# Fitting a minibinder to a DUF4267 domain-containing protein

A surface built from leucine, valine and alanine offers few hydrogen bonds to hold a partner in register, so a binder must recognize it largely by shape. This site on a DUF4267 domain-containing protein from a Thermoleophilaceae bacterium posed that problem, along with a second: its nonpolar helices were bordered by serine, threonine and positively charged arginine.

The target sequence was: MPSTRTLTTAFALSRLLFGVGLIAAPNKLSARWIGEDGERGPVQVIIRGLGARDIALSAGALACLRNDDQLAIWLAGAIVADLTDVASIFAPPASQLPDNARLGTVLLGGGAAAAGAALLSRVKG

The starting design, a minibinder of 93 residues, was: MSEKEKEKEKRVKESSAEVISAAGRVLESVLKLPERDEEPTEETLELLPDLVEAAANVLLAAAAGDPAALAYAKSEFDEIYAAVKRALEQQLQ

All structures and effects described here came from computational prediction, not measurement. Each trial edited the best design so far, called the parent. Target residues are always identified as such, and all others belong to the binder.

## The charged rim and the second helix

Trial 1 changed glutamate 38 to glutamine and glutamate 42 to histidine. Glu38, in a loop, only grazed target Thr6, while Glu42, in the second helix, formed salt bridges with target Arg5 and Arg66. The variant was expected to be a weaker binder than the parent. Gln38 still grazed the threonine, but His42 merely brushed target Arg66, and Leu45 lost its packing against target Arg5. Removing negative charge beside the arginines was a plausible cause, though neither edit was tested alone.

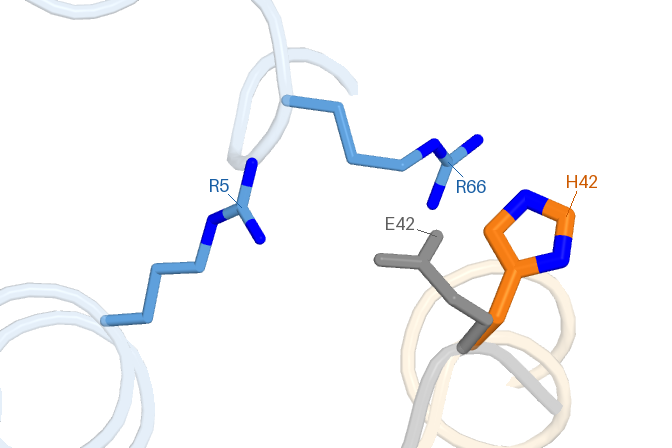
Glutamate 42 to histidine is shown by target Arg5 and Arg66, with the old side chain gray, the new one orange and target residues blue. The close-ups each come from a single predicted structure, whose polar contacts are dashed; the discussion ignores those that don't recur across predictions.

Trial 2 changed valine 52 to leucine, where the second helix rested against target Leu16 and Ala59. A far weaker binder was expected. The variant could not be placed on the target with confidence, so its contacts were unknown. Leucine reaches one carbon farther than valine and may have overfilled a snug space.

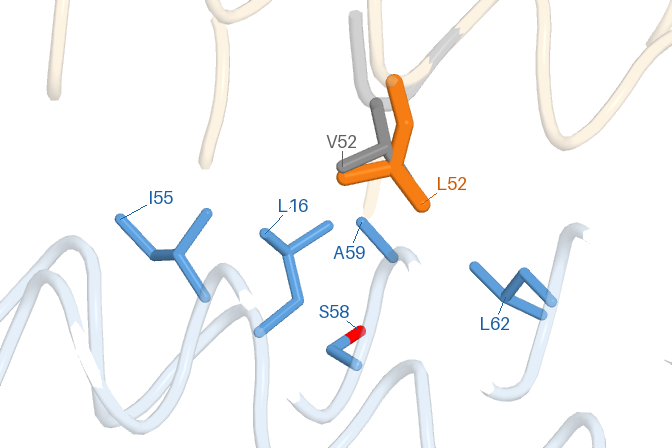
Valine 52 to leucine is shown among target Leu16, Ile55, Ser58, Ala59 and Leu62.

## The nonpolar face of the first helix

In trial 3, the edit was valine 19 to isoleucine, at a first-helix position that just reached target Val20. This design was expected to be a far stronger binder and became the parent. Ile19 now packed against target Val20. The added carbon probably closed a small gap, burying more nonpolar surface while preserving valine's branching near the backbone.

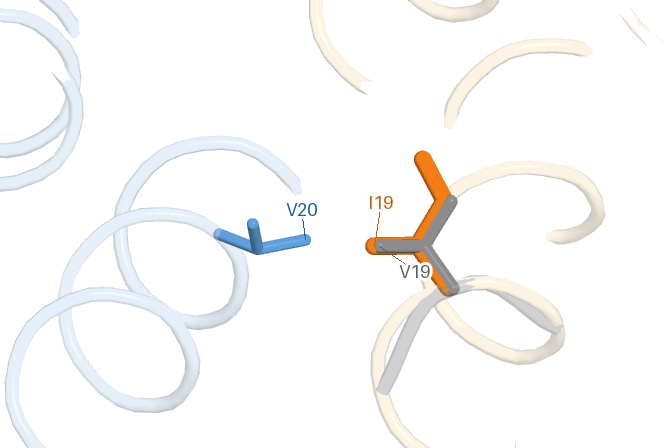
Valine 19 to isoleucine is shown beside target Val20.

Trial 4 combined isoleucine 20 to leucine with proline 34 to aspartate. Ile20 lay against target Leu17 and Val20, and Pro34, farther along the helix, against target Pro2 and Thr6. The pair was expected to make a much weaker binder. The new residues kept those partners, but Pro40 came away from target Thr6 and Leu45 from target Arg66. Altered branching or the loss of proline's rigid ring could have shifted the binder at the rim.

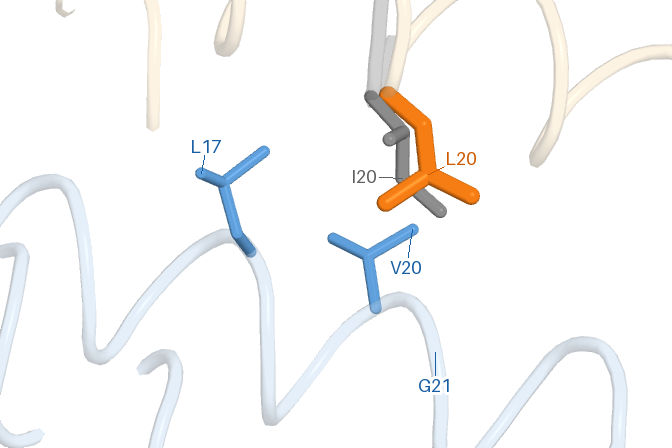
Isoleucine 20 to leucine is shown with target Leu17, Val20 and Gly21.

## The ends of the interface

Trial 5 changed glutamate 42 to aspartate, shortening the side chain that bridged to target Arg5 and Arg66. The result was expected to be a stronger binder, and the edit was carried forward. Asp42 made only glancing contact with those arginines, while Glu46 gained packing against target Arg66. Since salt bridges were lost, the contacts did not readily explain the gain. Unlike histidine, aspartate retained the negative charge, and it may have done so while leaving its neighbors more room.

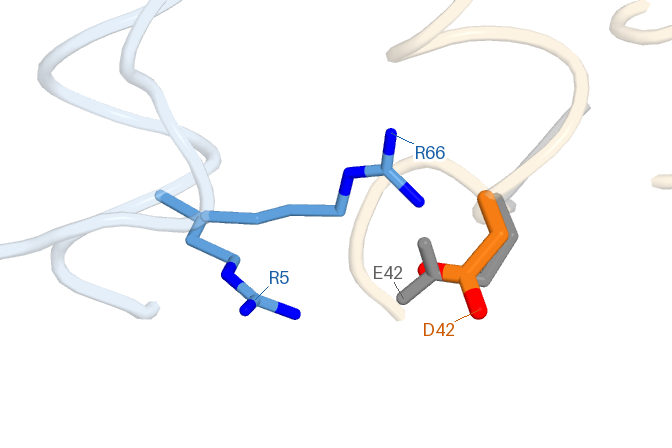
Glutamate 42 to aspartate is shown near target Arg5 and Arg66.

Trial 6 edited opposite ends of the first helix's contact face, with valine 12 to alanine and proline 34 to methionine. Val12 had skimmed target Ile23, and Pro34 had sat against target Pro2 and Thr6. The expectation was a far weaker binder. No reliable bound arrangement emerged. This second setback involving Pro34 suggested that its ring mattered, although another edit accompanied it each time.

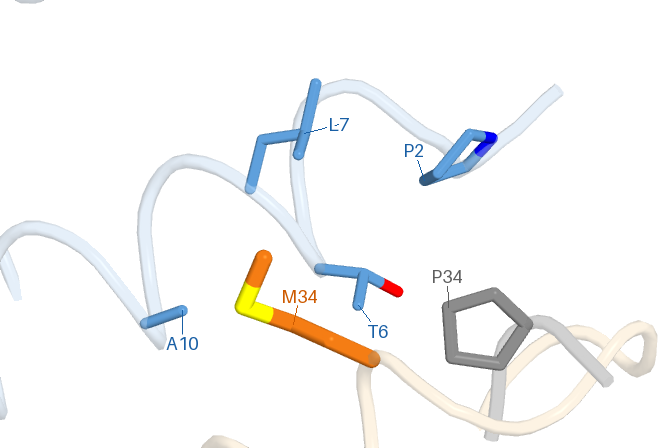
Proline 34 to methionine is overlaid on the parent's pose, near target Pro2, Thr6, Leu7 and Ala10.

## The nonpolar center

Trial 7 changed isoleucine 20 to phenylalanine, at the position facing target Leu17 and Val20. This variant was expected to be a much weaker binder. Phe20 kept those contacts and reached target Gly21, while Leu27 gained target Leu17 and Val30 gained target Leu13. However, Lys13 came close to target Arg48, another positive charge. The bulky ring may have forced a less favorable seating, a reminder that added contact need not mean better fit.

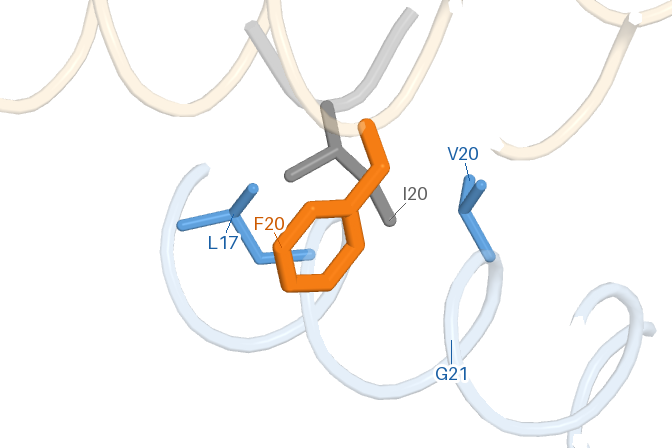
Isoleucine 20 to phenylalanine is shown against target Leu17, Val20 and Gly21.

Trial 8 repeated valine 52 to leucine, opposite target Leu16 and Ala59, in a parent now carrying Ile19 and Asp42. Again a far weaker binder was expected, and its placement was uncertain. The apparent size limit had survived the changes elsewhere.

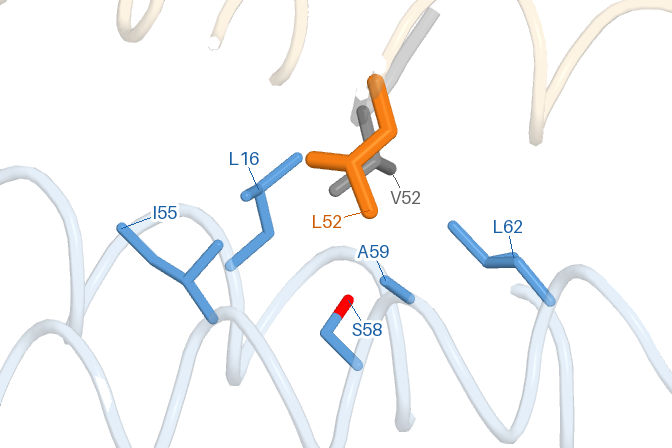
Valine 52 to leucine is shown with target Leu16, Ile55, Ser58, Ala59 and Leu62.

## The margins and the third helix

Trial 9 paired serine 16 to alanine with glutamate 46 to aspartate. Ser16, in the first helix, rested on target Ala24, while Glu46, in the second, both packed and formed a salt bridge with target Arg66. Expected to be a stronger binder, this design became the parent. Ala16 lightly touched target Val20 and Ala24, Asp46 kept the salt bridge, and Asp42 gained one to the same arginine. Alanine's preference for helices or a better arrangement of the acids could have helped, but their contributions could not be separated.

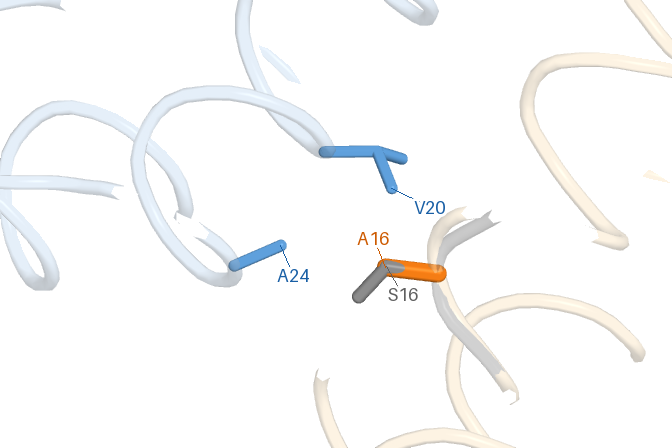
Serine 16 to alanine is shown beside target Val20 and Ala24.

Trial 10 changed alanine 16 to phenylalanine, replacing the methyl group that skirted target Val20 and Ala24. A much weaker binder was predicted. Phe16 pressed against target Ala24, and Val26 picked up contact with target Leu13. As at position 20, a large ring probably disturbed the close approach of the helices.

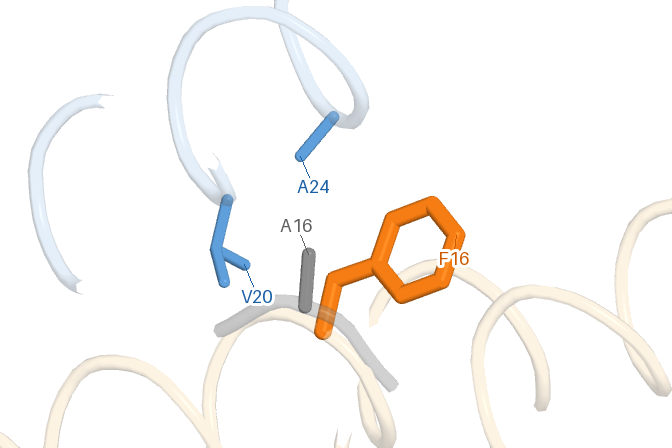
Alanine 16 to phenylalanine is shown by target Val20 and Ala24.

In trial 11, glutamine 90 to glutamate altered a third-helix residue with no persistent target contact. Binding was expected to be about as strong as before, and the parent stayed. Glu90 did not engage the target either, which likely explained why its charge mattered little.

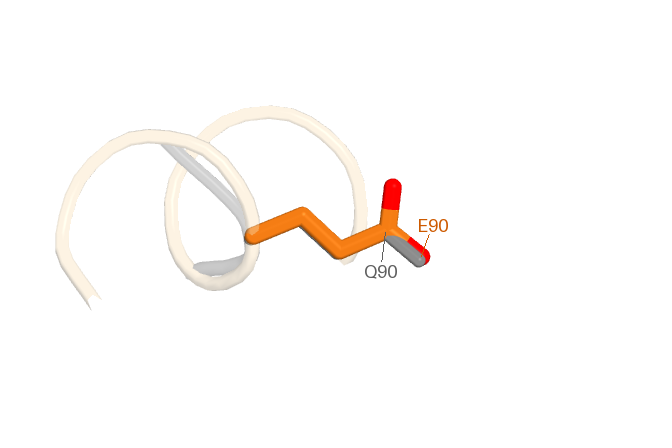
Glutamine 90 to glutamate is shown, with no target residue close enough to draw.

## The second helix and the loop before it

Trial 12 combined leucine 45 to methionine with aspartate 46 to leucine. Leu45 nestled against target Arg5, Leu65 and Arg66, and Asp46 formed a salt bridge with target Arg66. The variant was expected to be a comparable binder and was not kept. Met45 retained the same partners, while Leu46 exchanged the salt bridge for packing. Arginine has a hydrocarbon stem beneath its charged tip, so nonpolar contact may have offset the lost attraction.

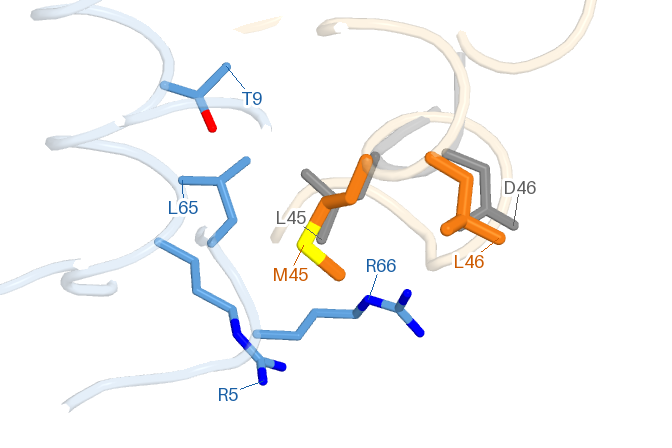
Leucine 45 to methionine and aspartate 46 to leucine are shown with target Arg5, Thr9, Leu65 and Arg66.

Trial 13 changed proline 40 to lysine and leucine 59 to tryptophan. Pro40 lay in the loop against target Thr6, and Leu59 met target Val20 from the second helix. Together the edits were expected to yield a far weaker binder. The modelled complex was too uncertain to show contacts. A loosened loop, crowding by tryptophan, or both could have been responsible.

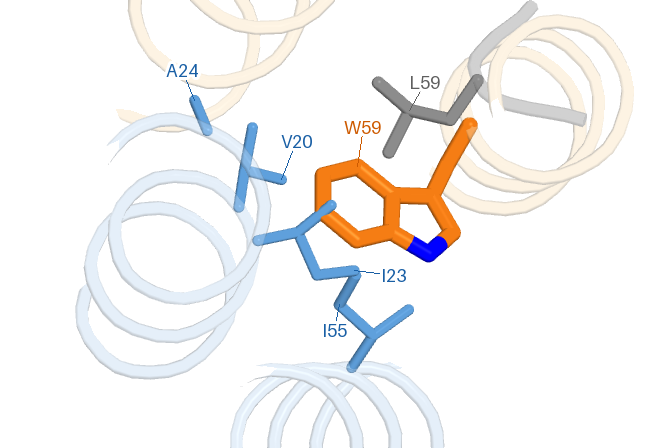
Leucine 59 to tryptophan is overlaid on the parent's pose, among target Val20, Ile23, Ala24 and Ile55.

## Charges around the perimeter

Trial 14 joined lysine 13 to aspartate with aspartate 42 to glutamine. Lys13, in the first helix, had brushed target Ala24, and Asp42 had paired with target Arg66. The design was expected to be a much weaker binder, and no dependable pose was found. Losing the acid at position 42 may have hurt, as in trial 1, but the charge reversal at position 13 could also have been the cause.

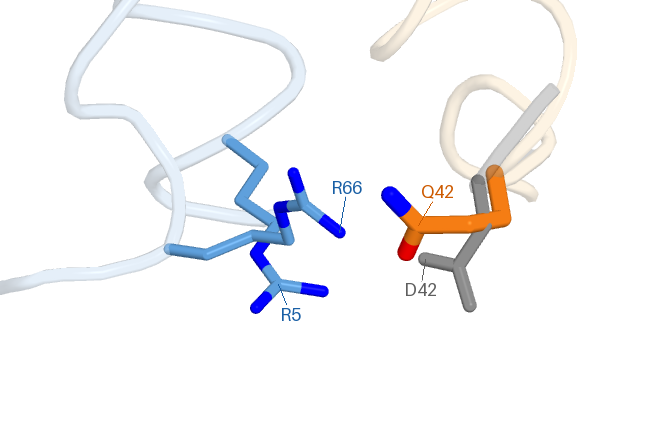
Aspartate 42 to glutamine is shown near target Arg5 and Arg66.

Trial 15 changed alanine 16 to arginine, at the fringe of target Val20 and Ala24, and proline 40 to glutamine, against target Thr6. The prediction was a far weaker binder whose position on the target remained unresolved. This fitted both a need for a small residue at position 16 and a structural role for Pro40, without distinguishing them.

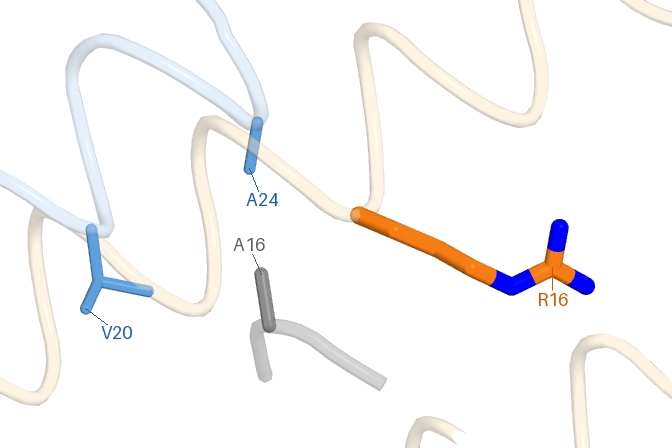
Alanine 16 to arginine is overlaid on the parent's pose, beside target Val20 and Ala24.

Trial 16 changed proline 49 to glutamate, where the second helix touched target Leu62 and Ala63. Expected binding strength was essentially unchanged, so the parent remained. Glu49 preserved that packing and added a salt bridge to target Arg66. Target Arg5 also gained a salt bridge from Asp42, plus packing and a backbone hydrogen bond from Pro40. The cost of stripping water from these polar groups may have cancelled the benefit.

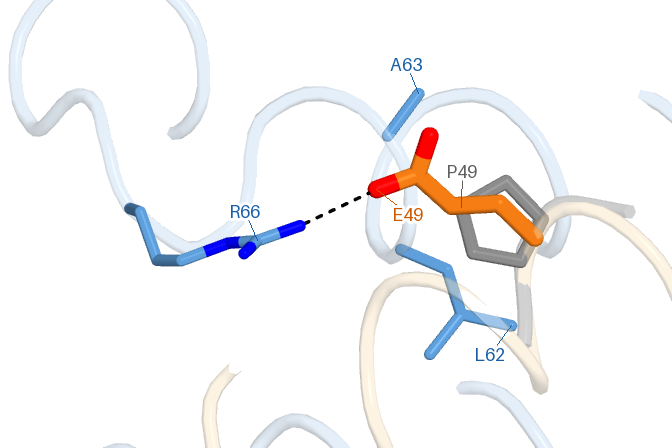
Proline 49 to glutamate is shown with target Leu62, Ala63 and Arg66.

Trial 17 changed glutamate 9 to asparagine, early in the first helix, where there was no lasting target contact. The variant was expected to bind about as well as the parent and was not adopted. Asn9 just reached target Arg48, probably too lightly to matter.

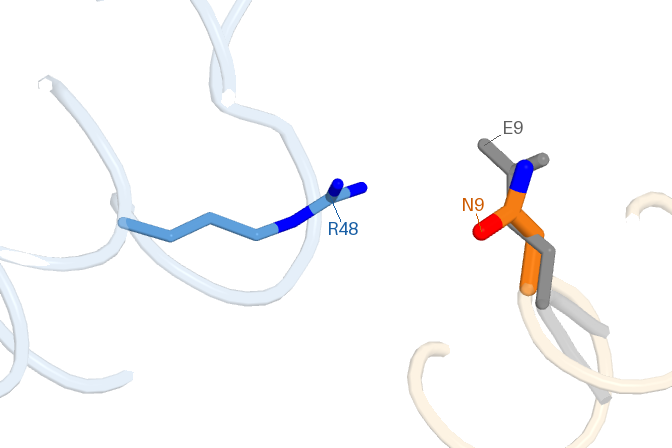
Glutamate 9 to asparagine is shown near target Arg48.

## The whole interface

The best design came from trial 9 and carried Ala16, Ile19, Asp42 and Asp46. Its interface was confidently predicted, and it was expected to be a far stronger binder than the starting design.

Its sequence was: MSEKEKEKEKRVKESAAEIISAAGRVLESVLKLPERDEEPTDETLDLLPDLVEAAANVLLAAAAGDPAALAYAKSEFDEIYAAVKRALEQQLQ

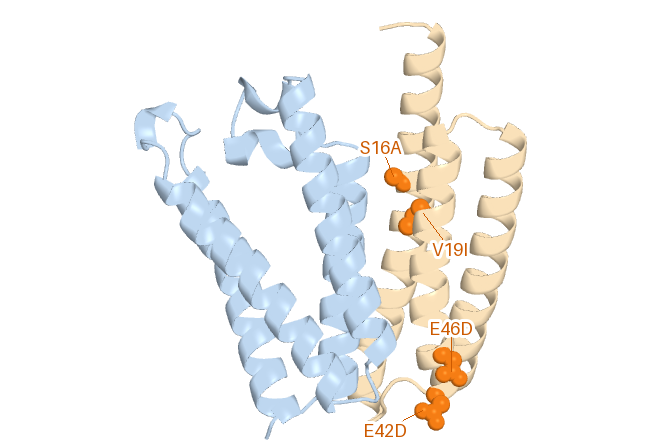
The final complex is shown with the target pale blue, the binder pale orange and side chains that differ from the start as orange spheres.

The predictions favored closely sized aliphatic side chains at the center: Ile19 on target Val20, Ile20 on target Leu17 and Val20, and Val52 on target Leu16 and Ala59, with a small residue nearby at position 16. Ala23, Leu27, Val30, Leu48 and Leu59 extended this surface, though none was tested alone.

At the rim, they favored a short acid at position 42, near target Arg66. The unedited Glu39 engaged target Ser3 and Arg5, while positions 45, 46 and 49 tolerated alternatives that maintained contact. The clearest changes to avoid were phenylalanine at position 16 or 20 and leucine at position 52. With less certainty, because the evidence came from paired edits, the predictions also favored keeping Pro34, Pro40 and the negative charge at position 42.